# Design review: an antibody Fv against a DUF1330 domain-containing protein

The starting design is an antibody Fv modelled across a helix and the neighbouring strands and loops of a DUF1330 domain-containing protein from Rhodobacterales.

Target sequence: MTAYAVVTLNVTDPDMMARYREAAGPAMEKHGVTALHVSPAPKQIEGDGPVPQIIVLLTFPSREAAEAWNTDPEIADVRAMRQNAGESNIFLL

Starting design: VH: EVQLVQSGAEVKKPGESLKISCKGSGYDFTKGWIGWVRQMPGKGLEWMGIIAPASSRKRYSPSFQGQVTISADKSITTAYLQWSSLKASDTAMYYCARIKLGGDKSDMLLWGQGTLVTVSS VL: DIVMTQTPLSSPVTLGQPASISCRSSQSLRDYWGYDFLSWLQQRPGQPPRLLIYEVSNRASGVPDRFSGSGAGTDFTLKISRVEAEDVGVYYCMQDQFFDYTFGGGTKVEIK

Co-folded model of the target and the binder:
Amino acid sequence: MTAYAVVTLNVTDPDMMARYREAAGPAMEKHGVTALHVSPAPKQIEGDGPVPQIIVLLTFPSREAAEAWNTDPEIADVRAMRQNAGESNIFLL
Amino acid sequence: EVQLVQSGAEVKKPGESLKISCKGSGYDFTKGWIGWVRQMPGKGLEWMGIIAPASSRKRYSPSFQGQVTISADKSITTAYLQWSSLKASDTAMYYCARIKLGGDKSDMLLWGQGTLVTVSS
Amino acid sequence: DIVMTQTPLSSPVTLGQPASISCRSSQSLRDYWGYDFLSWLQQRPGQPPRLLIYEVSNRASGVPDRFSGSGAGTDFTLKISRVEAEDVGVYYCMQDQFFDYTFGGGTKVEIK
Repeated sequence: MTAYAVVTLNVTDPDMMARYREAAGPAMEKHGVTALHVSPAPKQIEGDGPVPQIIVLLTFPSREAAEAWNTDPEIADVRAMRQNAGESNIFLL
Repeated sequence: EVQLVQSGAEVKKPGESLKISCKGSGYDFTKGWIGWVRQMPGKGLEWMGIIAPASSRKRYSPSFQGQVTISADKSITTAYLQWSSLKASDTAMYYCARIKLGGDKSDMLLWGQGTLVTVSS
Repeated sequence: DIVMTQTPLSSPVTLGQPASISCRSSQSLRDYWGYDFLSWLQQRPGQPPRLLIYEVSNRASGVPDRFSGSGAGTDFTLKISRVEAEDVGVYYCMQDQFFDYTFGGGTKVEIK
């Protein structure tokens, strides 16, 4: 059963972001992860809380695939690149 | 009003150093990143690199890595482009541009007026 | 790593007639992100560039509706429905992969 996640990202390091972008594709492909939608300019239509710079909607083949992607030791360096590129949050729905 | 004002034209000789500036005003300098673009006489635009002023983190285009230094001083809302030893081939117009982070992208890219650098003997 | 190729290099156009400019990327801009990071810039003679179109088809602030962008993946088009004298200049496509940019070679639009 398809699973979904929401990613919020505030980039602080453009070089690390570029490195992550180049490495992220193979890591996502390994676990069947797809970016369904990317917003580099999310619009706040309600509330006054902080607005992330980037919001991404991800899909996974299953919740098990999402958890495998998040814990796979073979791509831990890719996760570290994302975490060092800025402030990253991922919410599995 | 949002503005980027660049330092004035420069006439230099090969081997001399140079630091040109780009001062931002009318917006939160830490919420816009500054990129630099070269345009050689009669040629197109070339991306040189970018700096995040809040963190001082930067990234150079491969063609410009090691050729220039990009920096910023957020206390005076100014970004810089710097050469340690100019070459005649550095003769060009140099633009800074503010890249907006998030929000409404209809004004995501605003440009300075340019700084003409002429390097000749 | 992306190369942006523009055609034509020069587009002489009669006032009031349409112009069409093509931009081709060496790799799909939609990648695994599902998003095309393609913009168009206008540079009038003696002026800095200005943003014309962002995200393929959205007009930037103050851009007249005679300008339109379209395309996806590797092929993108800028159209000017009725060229005016003020539209003379060089047009560049520009890709953005999260603050890593590449420009096309430019297309000169001029009145014949």

All structures and outcomes here are computed predictions, and experiments could show something different. Numbering runs sequentially along each chain. Binder residues carry a VH or VL label, and unlabelled residues belong to the target.

CDR-H2 sits at the start of the helix, where VH R57 and VH R59 form salt bridges with D13 and D15, respectively. Nearby, VH W33 covers V11, T12 and P14, while CDR-H3 reaches P40, A41 and Q53. CDR-L3 gathers around the helix residue R21, and the aromatic side chains of CDR-L1 extend to V38 and P40.

## VL Y35N + VL D100A

The candidate combining VL Y35N and VL D100A comes out behind the starting design in the prediction. In CDR-L1, the tyrosine rests against V38 and P40, which the smaller, polar asparagine hardly reaches. In CDR-L3, alanine gives up the salt bridge to R21. Either loss could be responsible, and neither mutation is kept.

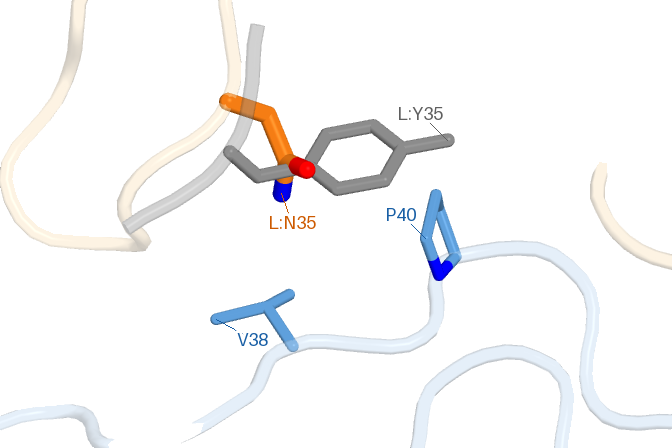
VL Y35N beside V38 and P40, with the old side chain in gray, the new one in orange and target residues in blue. Dashes in these pictures mark polar contacts in a single prediction; the text follows the consensus of the predictions, so the two can differ.

## VL Q97L

VL Q97L scores level with the starting design, which remains the running best. Leucine loses the side-chain hydrogen bond to R21, but still lies against that residue and bonds to it through the CDR-L3 backbone. The glutamine amide therefore seems to add little.

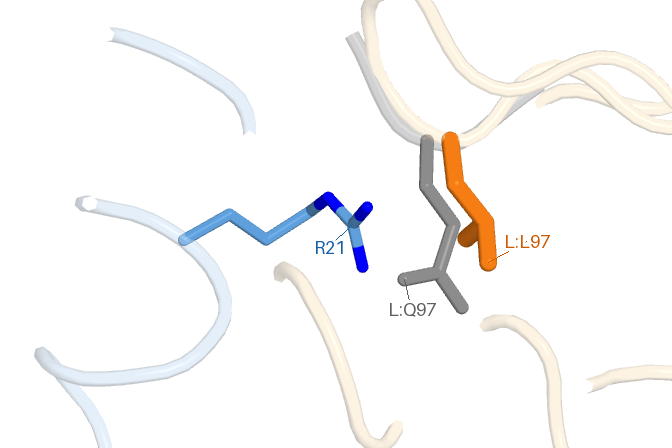
VL Q97L next to target residue R21.

## VH R59Y

VH R59Y is expected to hurt binding badly and is dropped. Tyrosine touches P14, D15 and A18 as arginine does, but cannot form the salt bridge with D15. A hydrogen bond from VL Q97 to R21 also disappears. Since VL Q97L sheds that bond without evident cost, the missing charge is the likelier cause.

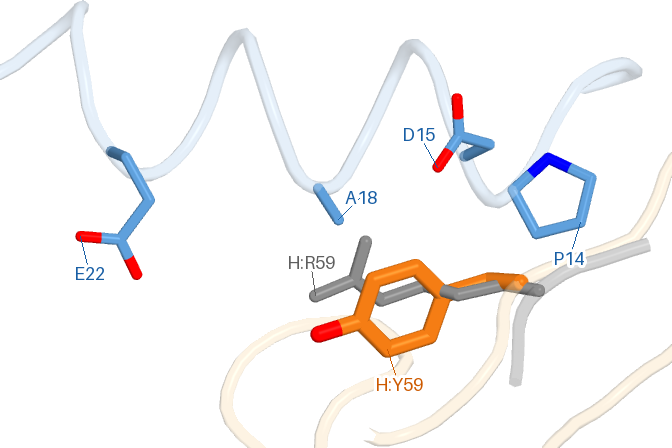
VH R59Y with P14, D15, A18 and E22 of the target helix.

## VL Y32F

With VL Y32F, the prediction is essentially unchanged, and the starting design stays. Removing the hydroxyl from this CDR-L1 residue ends a hydrogen bond to E29, while the ring adds R21, A24 and M28 to its contact with G25. Elsewhere, VL W33 gains A35 and VL Q97 loses a hydrogen bond to R21. The added packing may offset the lost polar contacts.

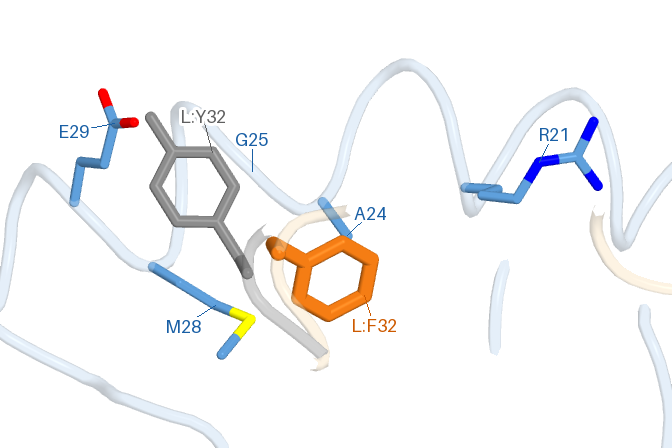
VL Y32F among R21, A24, G25, M28 and E29.

## VH W33F + VH R57K

Together, VH W33F and VH R57K score above the starting design, making this candidate the running best. Both side chains actually do less: the smaller CDR-H1 ring keeps V11 but leaves T12 and P14, and lysine stays against D13 without a salt bridge. The visible gain is in CDR-H3, where VH G102 forms a backbone-to-backbone hydrogen bond with P40. The pair may let that loop settle more closely, though neither mutation can be credited alone.

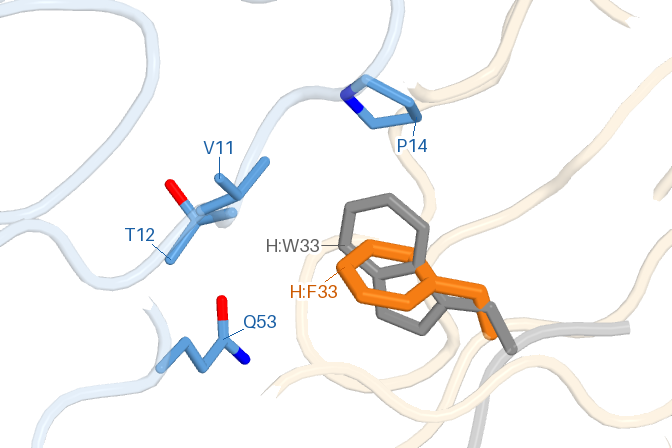
VH W33F with V11, T12, P14 and Q53.

## VL F98R

VL F98R scores below the running best and is set aside. The CDR-L3 phenylalanine spans R21, P40 and I54, whereas arginine retains only R21, and VL W33 also loses M17. A positive side chain probably fits poorly on a largely nonpolar patch beside another arginine.

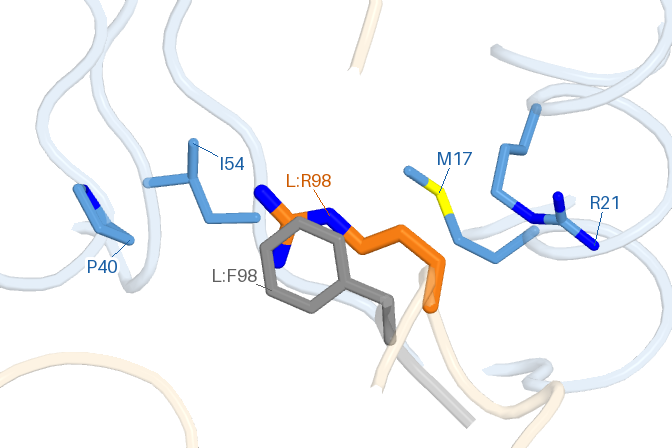
VL F98R near M17, R21, P40 and I54.

## VH R59E

The prediction puts VH R59E far behind the running best, so arginine stays. The candidate cannot be placed reliably on the target, leaving no new contacts to interpret. Glutamate would replace the salt bridge to D15 with two neighbouring negative charges, a plausible reason for the large drop.

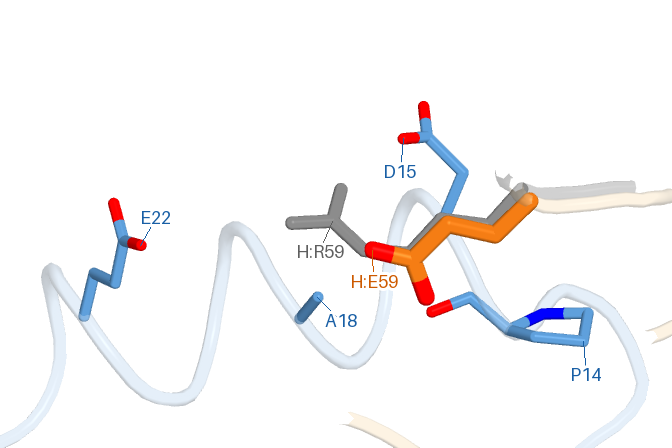
VH R59E shown with P14, D15, A18 and E22.

## VL D100S

VL D100S makes no appreciable difference to the prediction and is not adopted. In the model of the running best, this aspartate has no salt bridge to R21 and lies near the similarly charged E22. Serine removes that charge and only grazes A18, suggesting that any repulsion from E22 is minor.

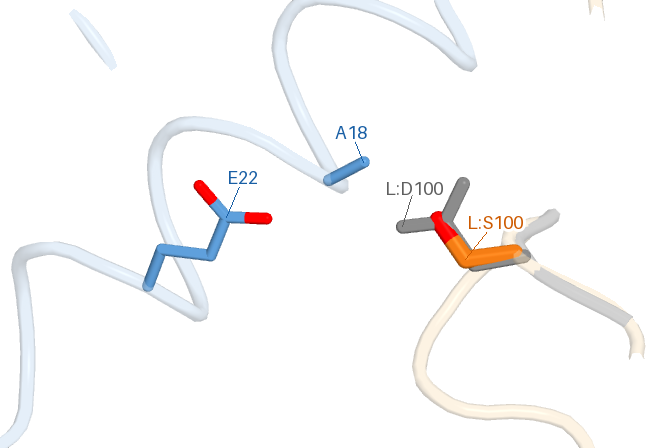
VL D100S beside A18 and E22.

## VH A52K

VH A52K is expected to hurt, and the running best stands. The CDR-H2 alanine only brushes T12 and P14. Lysine makes fuller contact with T12, and VH F33 picks up P14, so the contacts do not explain the decline. One possibility is the cost of fitting a long, charged side chain into a tight space.

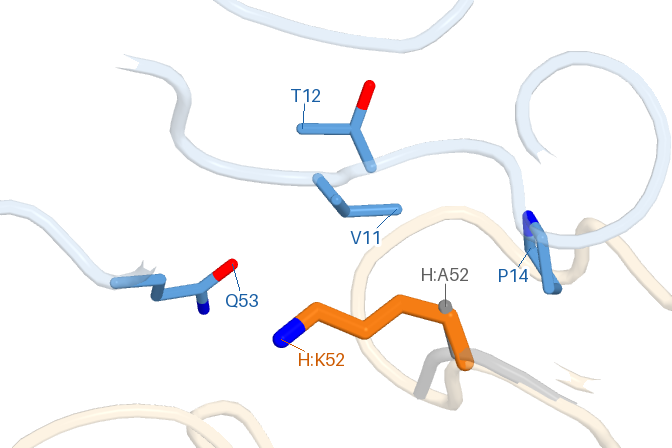
VH A52K with V11, T12, P14 and Q53.

## VL G34P

VL G34P comes out ahead in the prediction and joins the running best. Glycine makes no lasting contact here, while proline rests on the strand residues A35 and V38. VL F37 also gains P40, although VL D31 loses a salt bridge to R21 and VL W33 loses M17. Proline's nonpolar ring suits this surface and may also steady CDR-L1, apparently outweighing those losses.

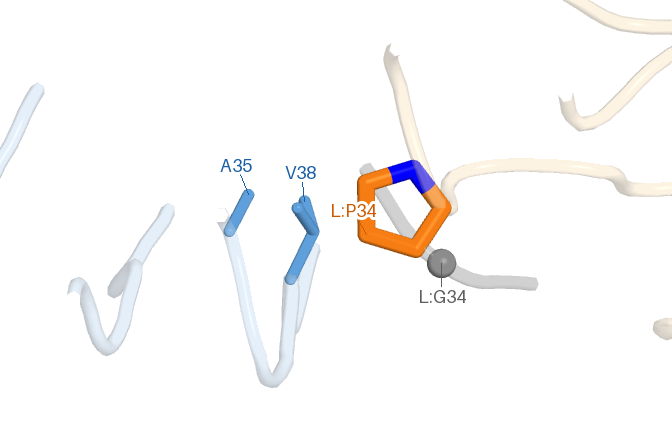
VL G34P against A35 and V38.

## VL Y32W + VL D100S

The pairing of VL Y32W with VL D100S roughly ties the running best and is not carried forward. Where tyrosine touches only G25, tryptophan adds R21, A24 and M28, along with a hydrogen bond to the R21 backbone. Serine removes the salt bridge that VL D100 makes with R21 in the current model, but VL D31 forms one instead. VH L101 gains V11 and VL F98 loses P40. These exchanges may simply cancel.

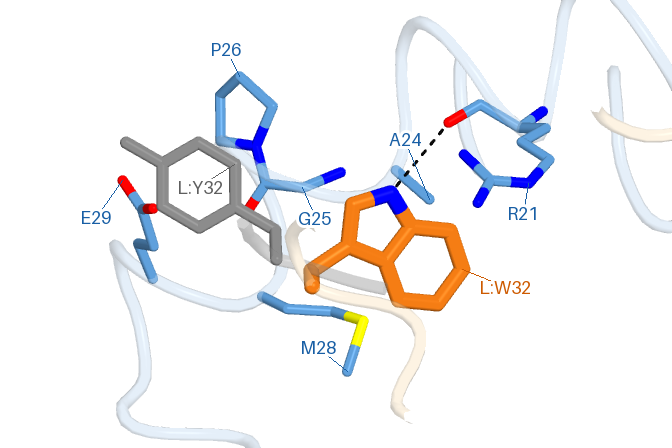
VL Y32W among R21, A24, G25, P26, M28 and E29.

## VL F98P

VL F98P is expected neither to help nor to hurt, and phenylalanine is retained. Proline gives up packing against M17, R21, P40 and I54 and makes a backbone hydrogen bond to R21. Compensation may also come from a new salt bridge between VH R59 and E22, and from VL W33 returning to M17. The aromatic ring thus appears replaceable, so the setback with VL F98R may reflect arginine itself.

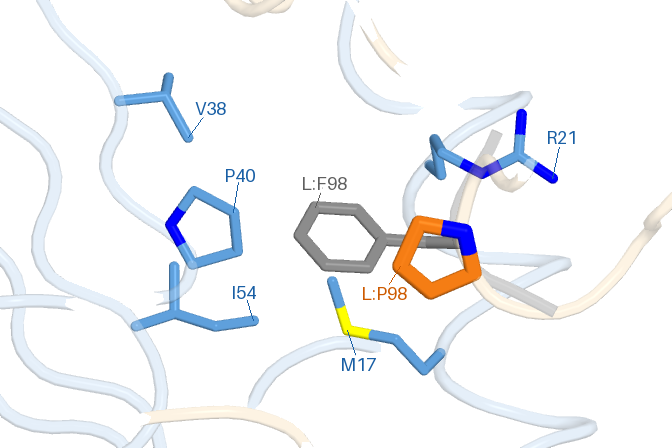
VL F98P with M17, R21, V38, P40 and I54.

## VH R59Y + VL Y32T

The candidate carrying VH R59Y and VL Y32T scores far below the running best and is discarded. The new tyrosine again keeps P14, D15 and A18 but loses the salt bridge. Threonine leaves G25 and scarcely reaches R21. The earlier result for VH R59Y alone makes it the likely main cause, although a cost from threonine cannot be excluded.

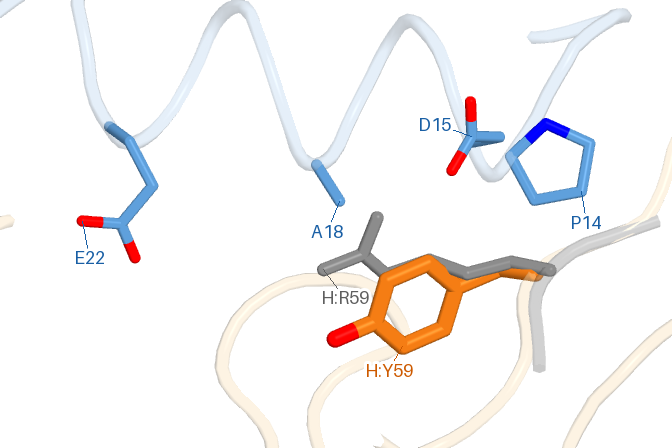
VH R59Y facing P14, D15, A18 and E22.

## VL Q97F

VL Q97F leaves the prediction about where it is, and the running best is unchanged. Phenylalanine preserves both the backbone hydrogen bond and the packing with R21. As with leucine, the result suggests that backbone placement matters more here than the side chain.

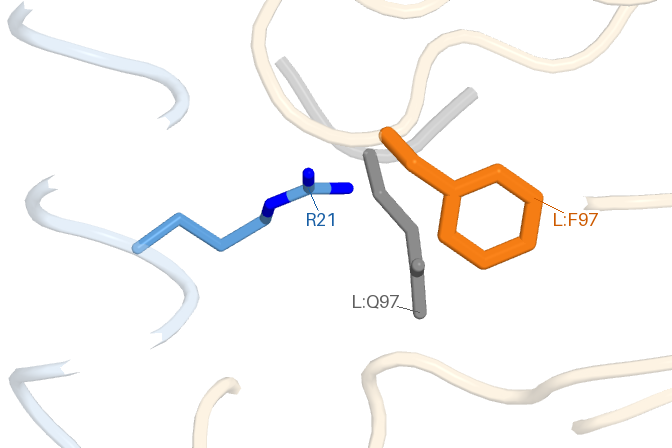
VL Q97F alongside R21.

## VH K105P

VH K105P is expected to help and is carried forward. Proline touches A41 as lysine does, and the gains appear elsewhere. VH G103 forms a backbone-to-backbone hydrogen bond with P42, VH F33 reaches Q53, and VL W33 reaches A35. Proline may hold the glycine-rich CDR-H3 in a shape that pairs with the target loop.

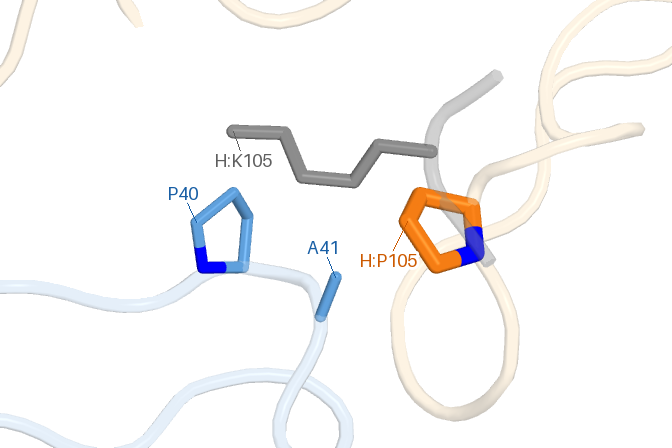
VH K105P beside P40 and A41.

## VH W33F + VH R57K + VH K105P + VL G34P

The best design of the series carries these four mutations. It comes out far ahead of the starting design in the prediction, and its interface is modelled with confidence.

Final design: VH: EVQLVQSGAEVKKPGESLKISCKGSGYDFTKGFIGWVRQMPGKGLEWMGIIAPASSKKRYSPSFQGQVTISADKSITTAYLQWSSLKASDTAMYYCARIKLGGDPSDMLLWGQGTLVTVSS VL: DIVMTQTPLSSPVTLGQPASISCRSSQSLRDYWPYDFLSWLQQRPGQPPRLLIYEVSNRASGVPDRFSGSGAGTDFTLKISRVEAEDVGVYYCMQDQFFDYTFGGGTKVEIK

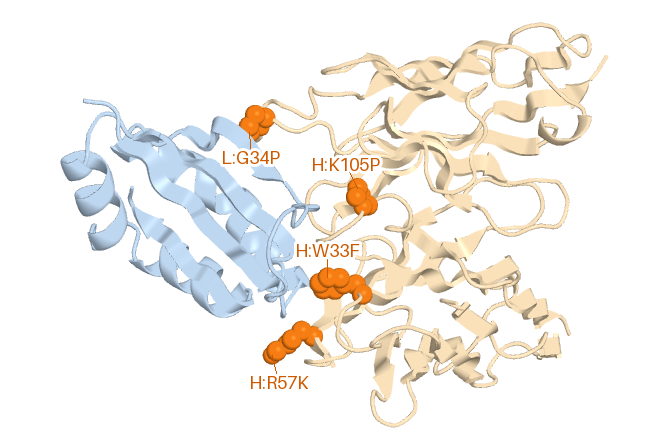
The final complex, with the target in pale blue, the binder in pale orange and side chains that differ from the start as orange spheres.

## What the predictions favor

The clearest preference is for VH R59 opposite D15. Tyrosine preserves the packing there yet scores far lower, and glutamate also fares very poorly. The bridge to D13 seems less important, since the favored pair VH W33F + VH R57K does without it.

The predictions also favor proline at VH 105, with VH G102 and VH G103 bonding to the backbone of P40, Q53 and P42, and proline at VL 34, against the strand around A35. Nonpolar side chains carry much of the remaining interface: VH F33 and VL F99 at V11, VH L101 at I54, VL W33 and VL Y35 at V38, and VL F37 at P40.

Around R21 there is more freedom. Other aromatics at VL 32, leucine or phenylalanine at VL 97, proline at VL 98 and serine at VL 100 appear tolerated without predicted gain. Besides replacing VH R59, the changes the predictions argue against are arginine at VL 98, lysine at VH 52 and the combination VL Y35N + VL D100A.